# Mutating a minibinder against Flavobacterium aldolase

A helical phenylalanine, flanked by proline and methionine, marks this site on the target, an aldolase from Flavobacterium.

Target sequence: MKVNVFTIRLLSEKFVSDQKFLNDFLETVEFIKSDVHLVEGEVNYWSVLIHFEEKKRATKEPPKWEIREEDLRPAQFDLYIELKKWRTQKSVDDNVPSFMICHNSELLNVVVKQPKTLSDLRKIKGFGELKVENHGEEILAIVNPSDN

Starting binder: NNYDFDDYKSDAEAINAARDMLFPDYENMDAADVFAVINDFTERYSAELFFKAAKLLYKYLPDDLSKMSAEEIYIILDDILDELQ

A model of the two together, with the target as the first chain:
């Protein structure tokens, strides 16, 4: 037996979405019982404890990359780690989070596709003109350390 | 959102706030996709890490979130949480 806690905000623009979220959850499980408690504050809400069992049928699976880290060959993995180190340093230098530089999925594609030129890099999903202009030479230098 | 994770009365409230930040257009989205994203991250990570990642994404891409699919949001959250853990 498992439990989840939900909130349903009252007299709030979020009431309908809170209720929808709970009802959507209930469709994915075998309901056992609920316990509810009114919590008063700036926004009143129901605190709803749901007791349930998991259904034998799988819920919808989360999205996944086409290229996965565990599928890389050892040399590709080493290159991927080098690109992640570069991104971390770029993140520090530019004072932005790493996801504002490149996604993990984009670096995985770079490692597998081995671009040699800026034109090659632009063919990879997520590498538009601005990203290639800002980062392309640095990425290519890491991927092709013996080529110019 | 100016609140930190510890400002909420419970993990459920913090997760609720994270959902509101990440999925401002939830009513027009496929609920199964949204639930798959939230369940995956809250099962693999703490409520606190999930909230921090949601807040970081909201800080940098607040106007884009209403136009993004659940898959697009998942990709960025996965990057953030991979780095935070």
């Amino acid at each position: 037996m498992k439990v989840n806690v939900f909130t349903i905000r009252l007299l709030s623009e979020k009431f309908v979405s809170d209720q929808k979220f709970l009802n959507d959850f209930l469709e994915t499980v075998e309901f056992i019982k609920s316990d509810v408690h009114l919590v008063e504050g700036e926004v009143n809400y129901w605190s709803v404890l749901i007791h349930f069992e998991e259904k034998k049928r799988a819920t919808k699976e989360p999205p996944k990359w086409e290229i996965r880290e565990e599928d890389l060959r050892p040399a590709q993995f080493d290159l991927y780690i080098e690109l992640k180190k570069w991104r971390t340093q770029k993140s520090v230098d530019d004072n932005v989070p790493s996801f504002m530089i490149c996604h993990n999925s984009e670096l995985l594609n770079v490692v597998v596709k081995q671009p040699k030129t800026l034109s090659d890099l632009r063919k990879i999903k997520g590498f538009g003109e601005l990203k290639v202009e800002n980062h392309g030479e640095e990425i290519l230098a890491i991927v092709n350390p013996s080529d110019n | 959102n100016n609140y930190d994770f510890d400002d909420y009365k419970s993990d459920a409230e913090a997760i609720n706030a994270a959902r509101d930040m990440l999925f401002p257009d939830y009513e027009n989205m496929d609920a199964a996709d949204v639930f798959a994203v939230i369940n995956d991250f809250t099962e693999r990570y703490s409520a606190e890490l999930f909230f921090k990642a949601a807040k970081l994404l909201y800080k940098y891409l607040p106007d884009d979130l209403s136009k993004m699919s659940a898959e697009e949001i998942y990709i960025i959250l996965d990057d953030i949480l991979d780095e935070l853990q």

That phenylalanine is the target's Phe99; another patch surrounds its Phe21. All structures here are modeled, and every statement about binding is a prediction drawn from them, never a measurement. Each variant mutates the reference, the best binder so far, and its mutations carry forward only if it ranks higher.

## A12W, I38A, D79N

What do A12W, I38A and D79N do to the starting binder?

Prediction: It ranks far lower, with no reliable placement. Originally, Ala12 touches target Val5, Ile38 rests on target Phe21, and Asp79, in helix 4, hydrogen-bonds to target His103 and Asn104. Added bulk, lost packing or lost charge could each be responsible.

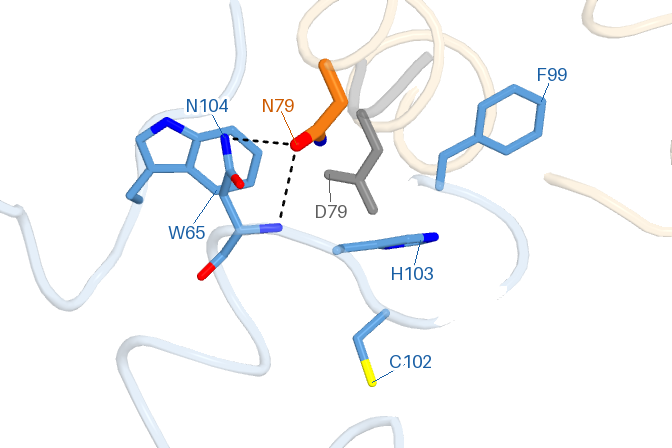
D79N near target Phe99, His103 and Asn104, with the old side chain gray, the new orange and target residues blue. Each close-up shows one of several predicted models, with close polar atoms joined by dashes; the description keeps to bonds found in a majority of the models.

## E13Q, R19K, D40E

How do E13Q, R19K and D40E fare?

Prediction: Computed binding goes up, making this the reference. In helix 1, Lys19 keeps arginine's contact with target Phe21, losing a salt bridge to target Asp18 but avoiding the like charge of target Arg9. Gln13 moves from target Tyr45 to Thr7, and the longer Glu40 reaches target Pro62. Reduced repulsion may contribute.

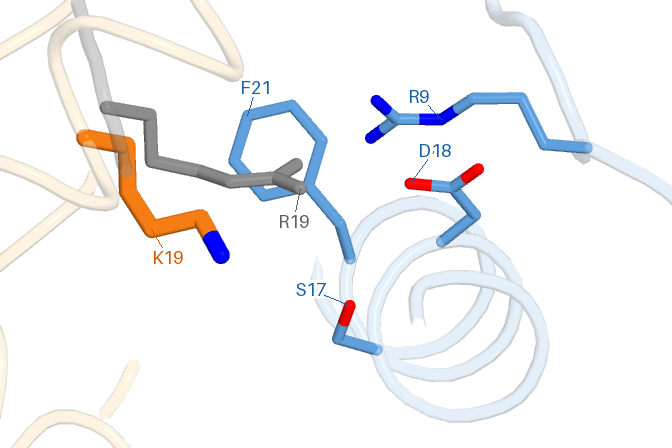
R19K beside target Arg9, Asp18 and Phe21.

## F35I, L61V

What follows from F35I and L61V?

Prediction: The variant ranks lower. In helix 2, Ile35 still meets target Phe21, Asp24 and Phe25. Loop residue 61, shortened to valine, keeps target Met100 but loses Phe99, suggesting that reach matters here.

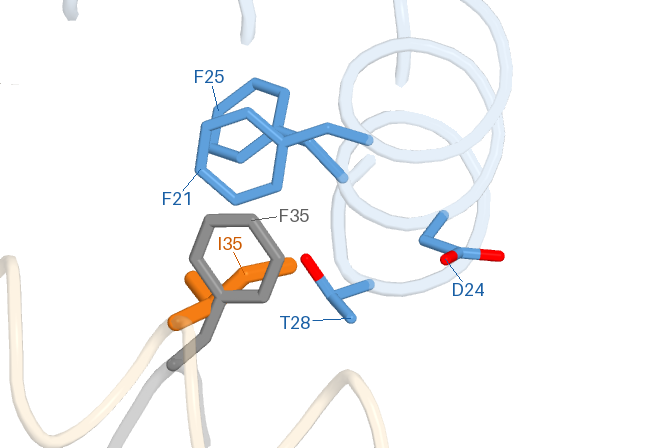
F35I beside target Phe21, Asp24 and Phe25.

## K19H, E40Q, D79E

What happens with K19H, E40Q and D79E?

Prediction: Binding is far less likely, by the model, which finds no dependable pose. The mutations alter the contacts with target Phe21, Pro62 and His103, respectively. Glutamate preserves Asp79's charge, but its extra length may spoil the hydrogen-bond geometry.

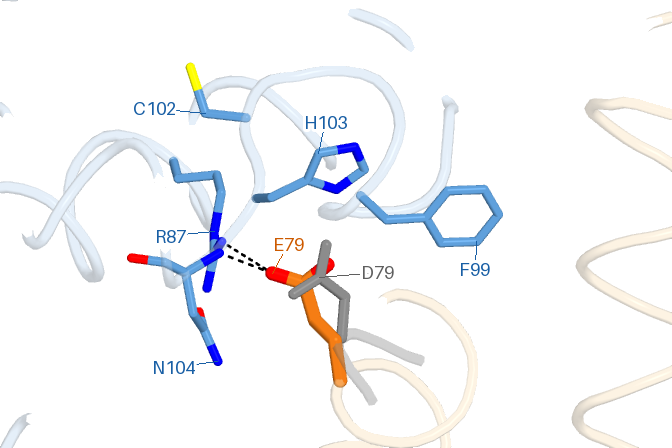
D79E near target His103 and Asn104.

## E43Q, L57M, I75F

Where do E43Q, L57M and I75F leave the binder?

Prediction: Predicted binding is weaker. Position 43 still has no stable partner, and position 57 still only grazes target Phe99. In helix 4, Phe75 trades isoleucine's contact with target His103 for Pro63 and Trp65, while binder Asp79 loses its His103 hydrogen bond. The ring may disturb that neighborhood.

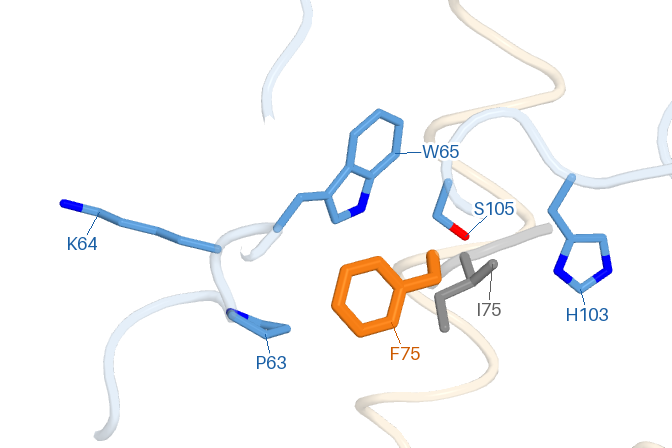
I75F among target Pro63, Trp65 and His103.

## D79Y, E83Y

What comes of placing tyrosines in helix 4, with D79Y and E83Y?

Prediction: Computed binding goes down sharply, and placement becomes uncertain. The replaced acids hydrogen-bond to target His103, Ser98 and the Asn104 backbone. Bulky rings probably cannot reproduce those close polar contacts.

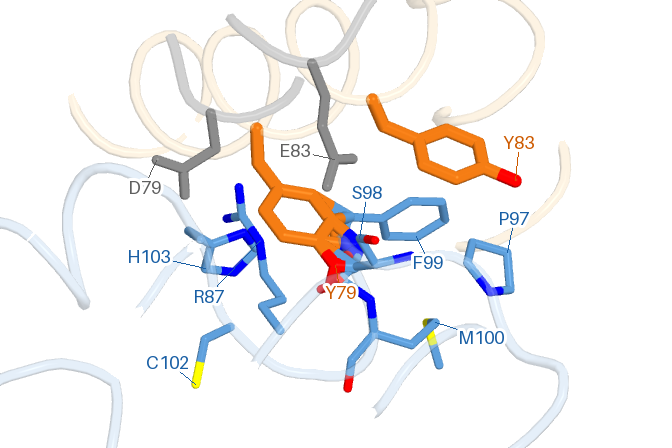
D79Y and E83Y near target Ser98, Phe99 and His103.

## V34S, L61F

How does the binder respond to V34S and L61F?

Prediction: It is predicted to bind much more tightly and becomes the reference. Ser34 brushes target Lys20, where valine had no lasting contact. Phe61 gives up target Met100 but stays on Phe99, plausibly benefiting from ring-against-ring packing. Elsewhere, binder Ile15 gains target Phe21, Lys19 pairs with target Asp18, and Pro24's backbone bonds to target Lys14, so the gain may be distributed.

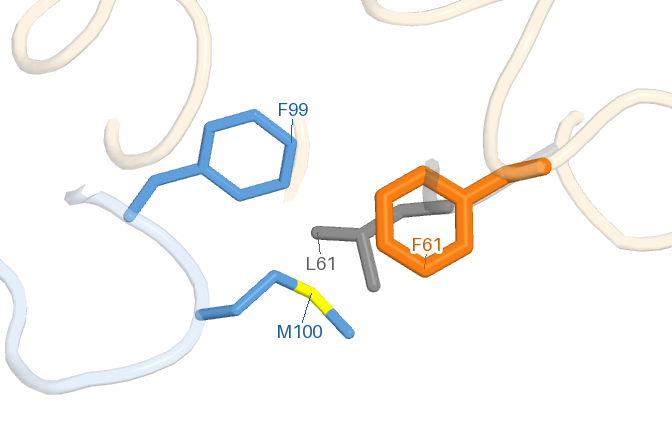
L61F beside target Phe99 and Met100.

## Y26W, A31I, F35Y

What is the effect of enlarging residues with Y26W, A31I and F35Y?

Prediction: This variant ranks far lower. The binder shifts, and loop residue Trp26 loses tyrosine's packing on target Phe21 and hydrogen bond to Asp24. Ile31 keeps target Asp24. Phe35 spans target Phe21, Asp24, Phe25 and Thr28, but Tyr35 retains only Phe25. This patch may have little spare room.

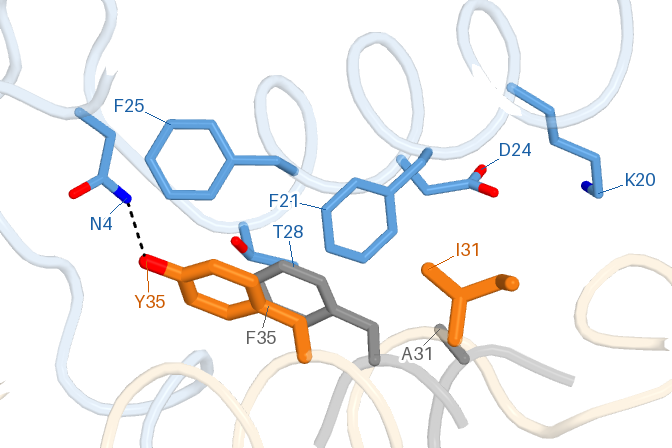
F35Y and A31I near target Phe21, Asp24 and Phe25.

## N16T, A32E, F61Y

What do N16T, A32E and F61Y bring?

Prediction: Predicted binding is stronger, and this becomes the reference. Thr16 exchanges asparagine's hydrogen bond to target Asp18 for glancing contacts with Thr7, Arg9 and Asp18. Position 32 remains without a partner. Tyr61 keeps a ring on target Phe99, and binder Tyr60 gains target Met100. These modest changes do not clearly explain the gain.

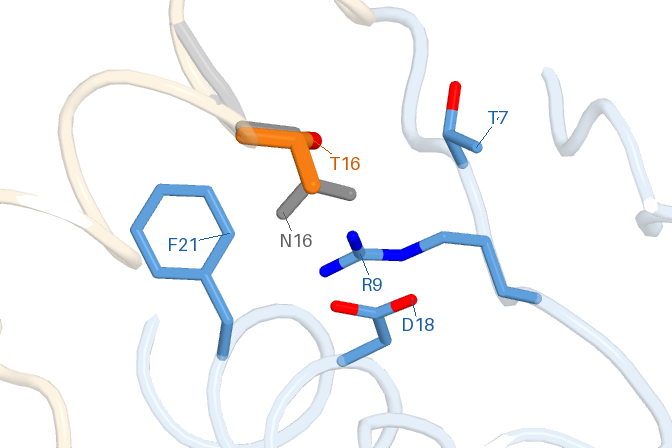
N16T near target Thr7, Arg9 and Asp18.

## Y26F, E27R, F35M

How do Y26F, E27R and F35M compare with the reference?

Prediction: Computed binding drops steeply. In a shifted pose, Phe26 lies on target Tyr45, Arg27 leaves target Val16 and Ser17 for Val43, and Met35 keeps only target Phe21. Removing the hydroxyl that bonds to target Asp24, reversing a charge or losing a ring could each dislodge the binder.

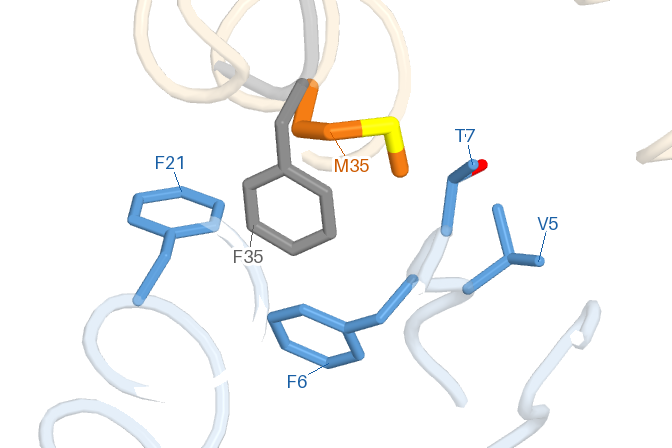
F35M near target Phe21, with the old binder laid onto the new pose.

## E43Q, L56V, E83K

What does the model make of E43Q, L56V and E83K?

Prediction: Binding is much less likely, by the model, and no trustworthy pose emerges. In this reference, Glu43 forms a salt bridge with target Lys60, Leu56 rests on target Phe99, and Glu83 bonds to target Ser98. Neutralizing, shortening and reversing charge, respectively, put each contact at risk.

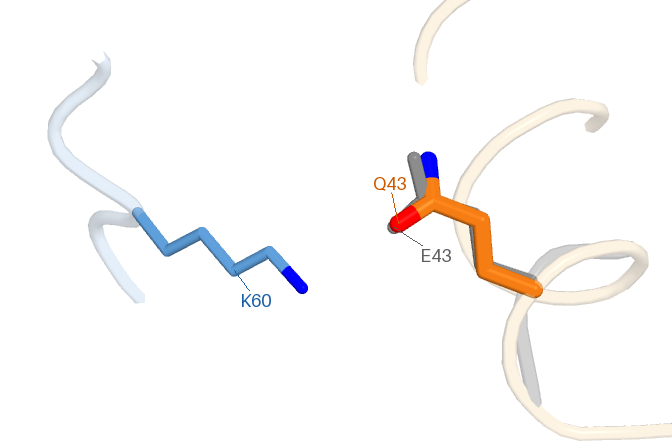
E43Q near target Lys60, with the variant laid onto the earlier pose.

## M29K, E71M, E83V

What results from M29K, E71M and E83V?

Prediction: The design is predicted to bind far more weakly. Loop position 29 loses its backbone bond to target Lys20. Met71 touches target Pro63, giving up glutamate's Trp65 packing and Lys125 salt bridge, while Val83 cannot hydrogen-bond to target Ser98 through its side chain. Hydrophobic residues seem poor substitutes for these helix 4 acids.

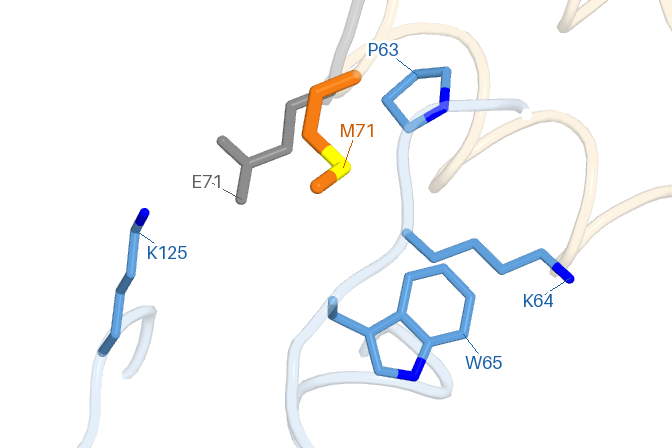
E71M near target Pro63, Trp65 and Lys125.

## P24G, E71D

What changes with P24G and E71D?

Prediction: It ranks far lower. The binder moves, and Gly24 loses proline's backbone bond to target Lys14, perhaps because glycine loosens the loop. Asp71 only skims target Pro63; despite its charge, it may be too short for Trp65 and Lys125.

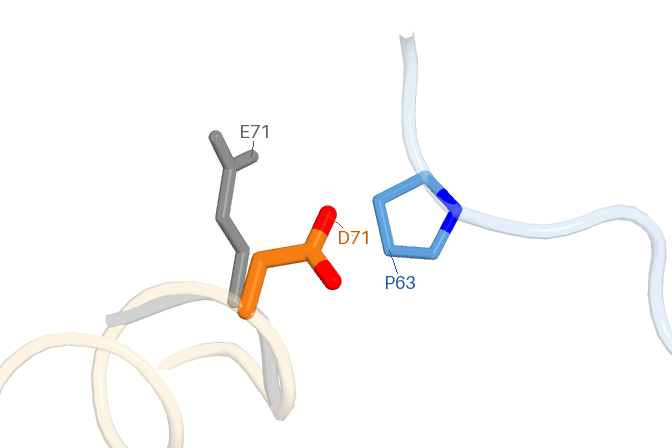
E71D near target Pro63, with the old binder laid onto the new pose.

## K19F, Y26L, I76H

How do K19F, Y26L and I76H turn out?

Prediction: Predicted binding is far weaker, with no settled pose. Phenylalanine cannot supply Lys19's bonds to target Ser17 and Asp18, leucine lacks Tyr26's hydroxyl for target Asp24, and histidine adds polarity where Ile76 meets target Phe99. Any of these could contribute.

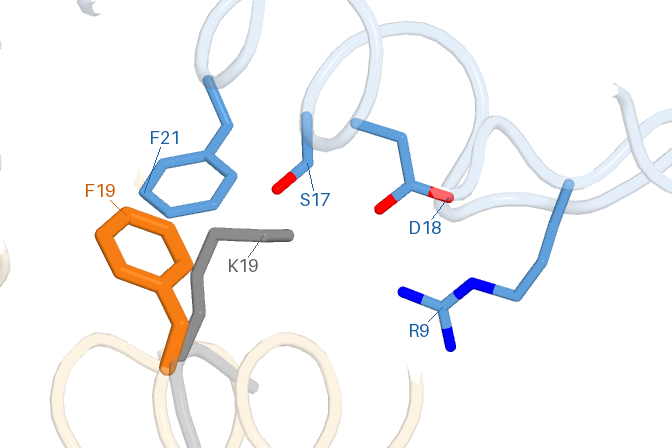
K19F near target Ser17, Asp18 and Phe21, with the variant laid onto the earlier pose.

## K19R, F35I, I75V

What about the substitutions K19R, F35I and I75V?

Prediction: Computed binding goes down substantially. Arg19 reproduces lysine's contacts, including its proximity to target Arg9. Ile35 loses target Thr28, and Val75 keeps target His103 but loses Trp65. Thinner packing is a plausible cause.

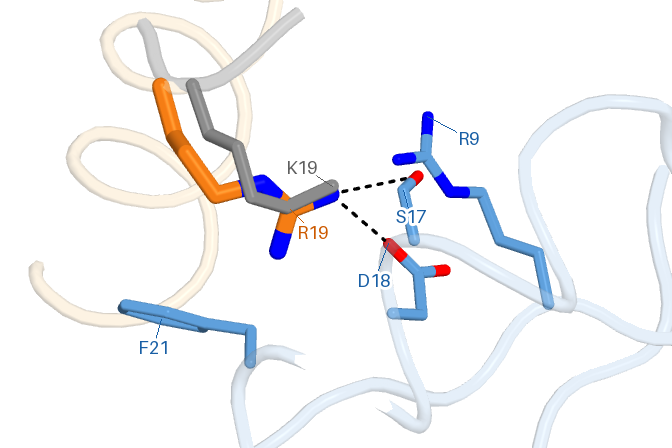
K19R beside target Arg9, Ser17 and Asp18.

## F35L, E43R, L56F

Where do F35L, E43R and L56F rank?

Prediction: They rank far lower. Leu35 loses target Phe25 and Thr28, and Arg43 forfeits the salt bridge to target Lys60, whose charge it now shares. Phe56 adds target Pro97 to its Phe99 contact, apparently without compensating.

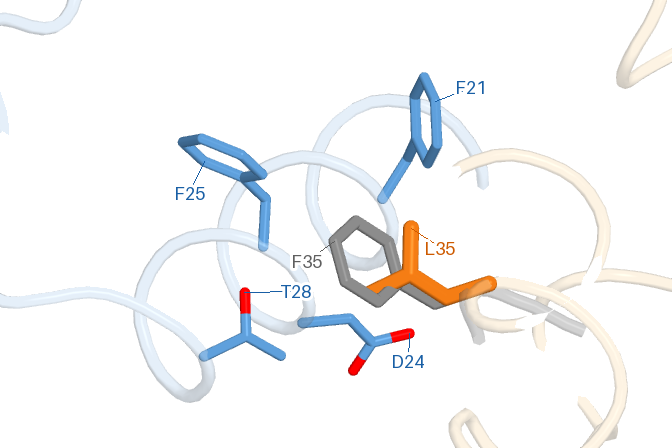
F35L beside target Phe21, Phe25 and Thr28.

## A12G, Y60L

What happens on trimming side chains with A12G and Y60L?

Prediction: The binder is predicted to bind more weakly. Without alanine's methyl, Gly12 only grazes target Val5 and Thr7. In helix 3, Leu60 keeps target Phe99 and Met100 but loses Pro97, and binder Leu56 slips off Phe99. Tyrosine probably covers this ridge more fully.

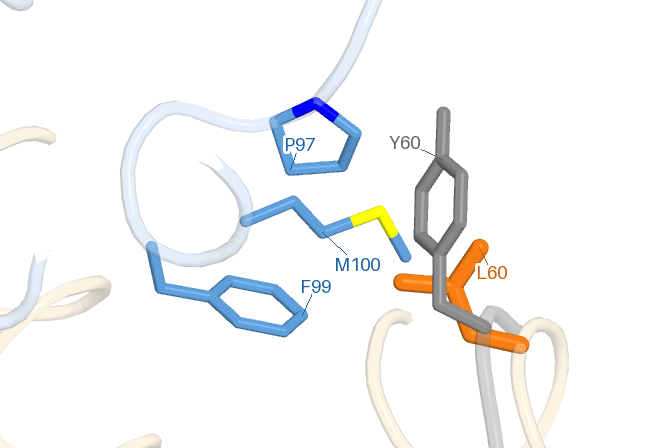
Y60L beside target Pro97, Phe99 and Met100.

## K19F, Y26Q, F35Y

How do K19F, Y26Q and F35Y behave together?

Prediction: Binding becomes far less likely, by the model. The binder repositions, and none of the new residues holds a stable contact. Their predecessors all touch target Phe21, so the combination appears to dismantle that patch.

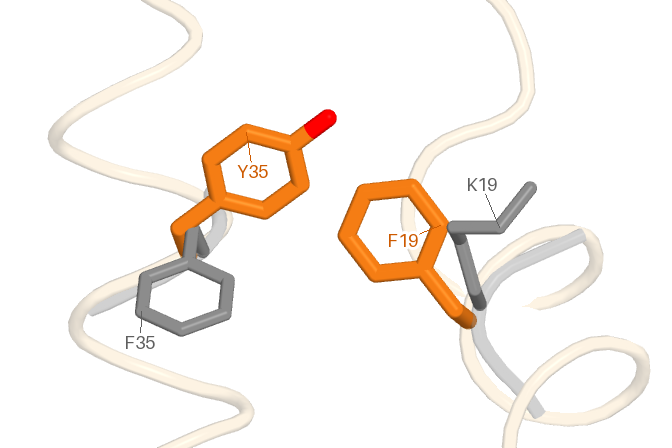
F35Y and K19F, with the old binder laid onto the new pose and no target residue close enough to draw.

## T16S, L56Y, D78S

What do T16S, L56Y and D78S yield?

Prediction: The variant ranks lower. Ser16 gains a hydrogen bond to target Arg9, Tyr56 adds target Pro97 alongside Phe99, and Ser78 removes a negative charge near target Glu66. These look favorable, and although binder Ile75 loses target Trp65, the contacts do not readily explain the decline.

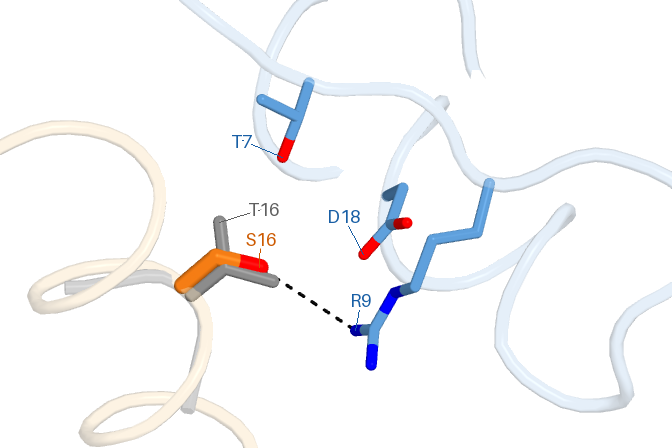
T16S near target Thr7, Arg9 and Asp18.

## The final design

The best design is the N16T, A32E, F61Y variant. Relative to the start, it carries E13Q, N16T, R19K, A32E, V34S, D40E and L61Y, and ranks far higher, with a confidently modeled interface.

Final binder: NNYDFDDYKSDAQAITAAKDMLFPDYENMDAEDSFAVINEFTERYSAELFFKAAKLLYKYYPDDLSKMSAEEIYIILDDILDELQ

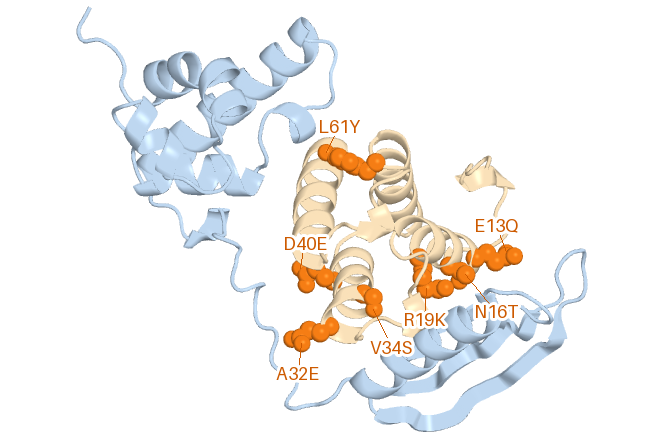
The final complex, target pale blue and binder pale orange, with side chains that differ from the start as orange spheres.

## What this target wants

Because mutations always come in groups, individual preferences are inferences. Around target Phe99, the predictions favor hydrophobic cover from binder Leu56, Tyr60, Ile76 and Ile80, plus an aromatic ring at 61. Around target Phe21, they favor binder Ile15, Phe35 and Ile38, with Lys19 and Tyr26 combining packing with polar bonds, and Pro24 in the loop.

In helix 4, they favor Ile75 against target Trp65 and His103, and acids of suitable length: Glu71 for target Lys125, Asp79 for target His103 and Asn104, and Glu83 for target Ser98. Binder Glu43 likewise complements target Lys60.

The predictions argue against replacing binder Phe35, Tyr26 or Asp79, even with close relatives, shortening the side chains that meet target Phe99, or stripping the charge from those acids.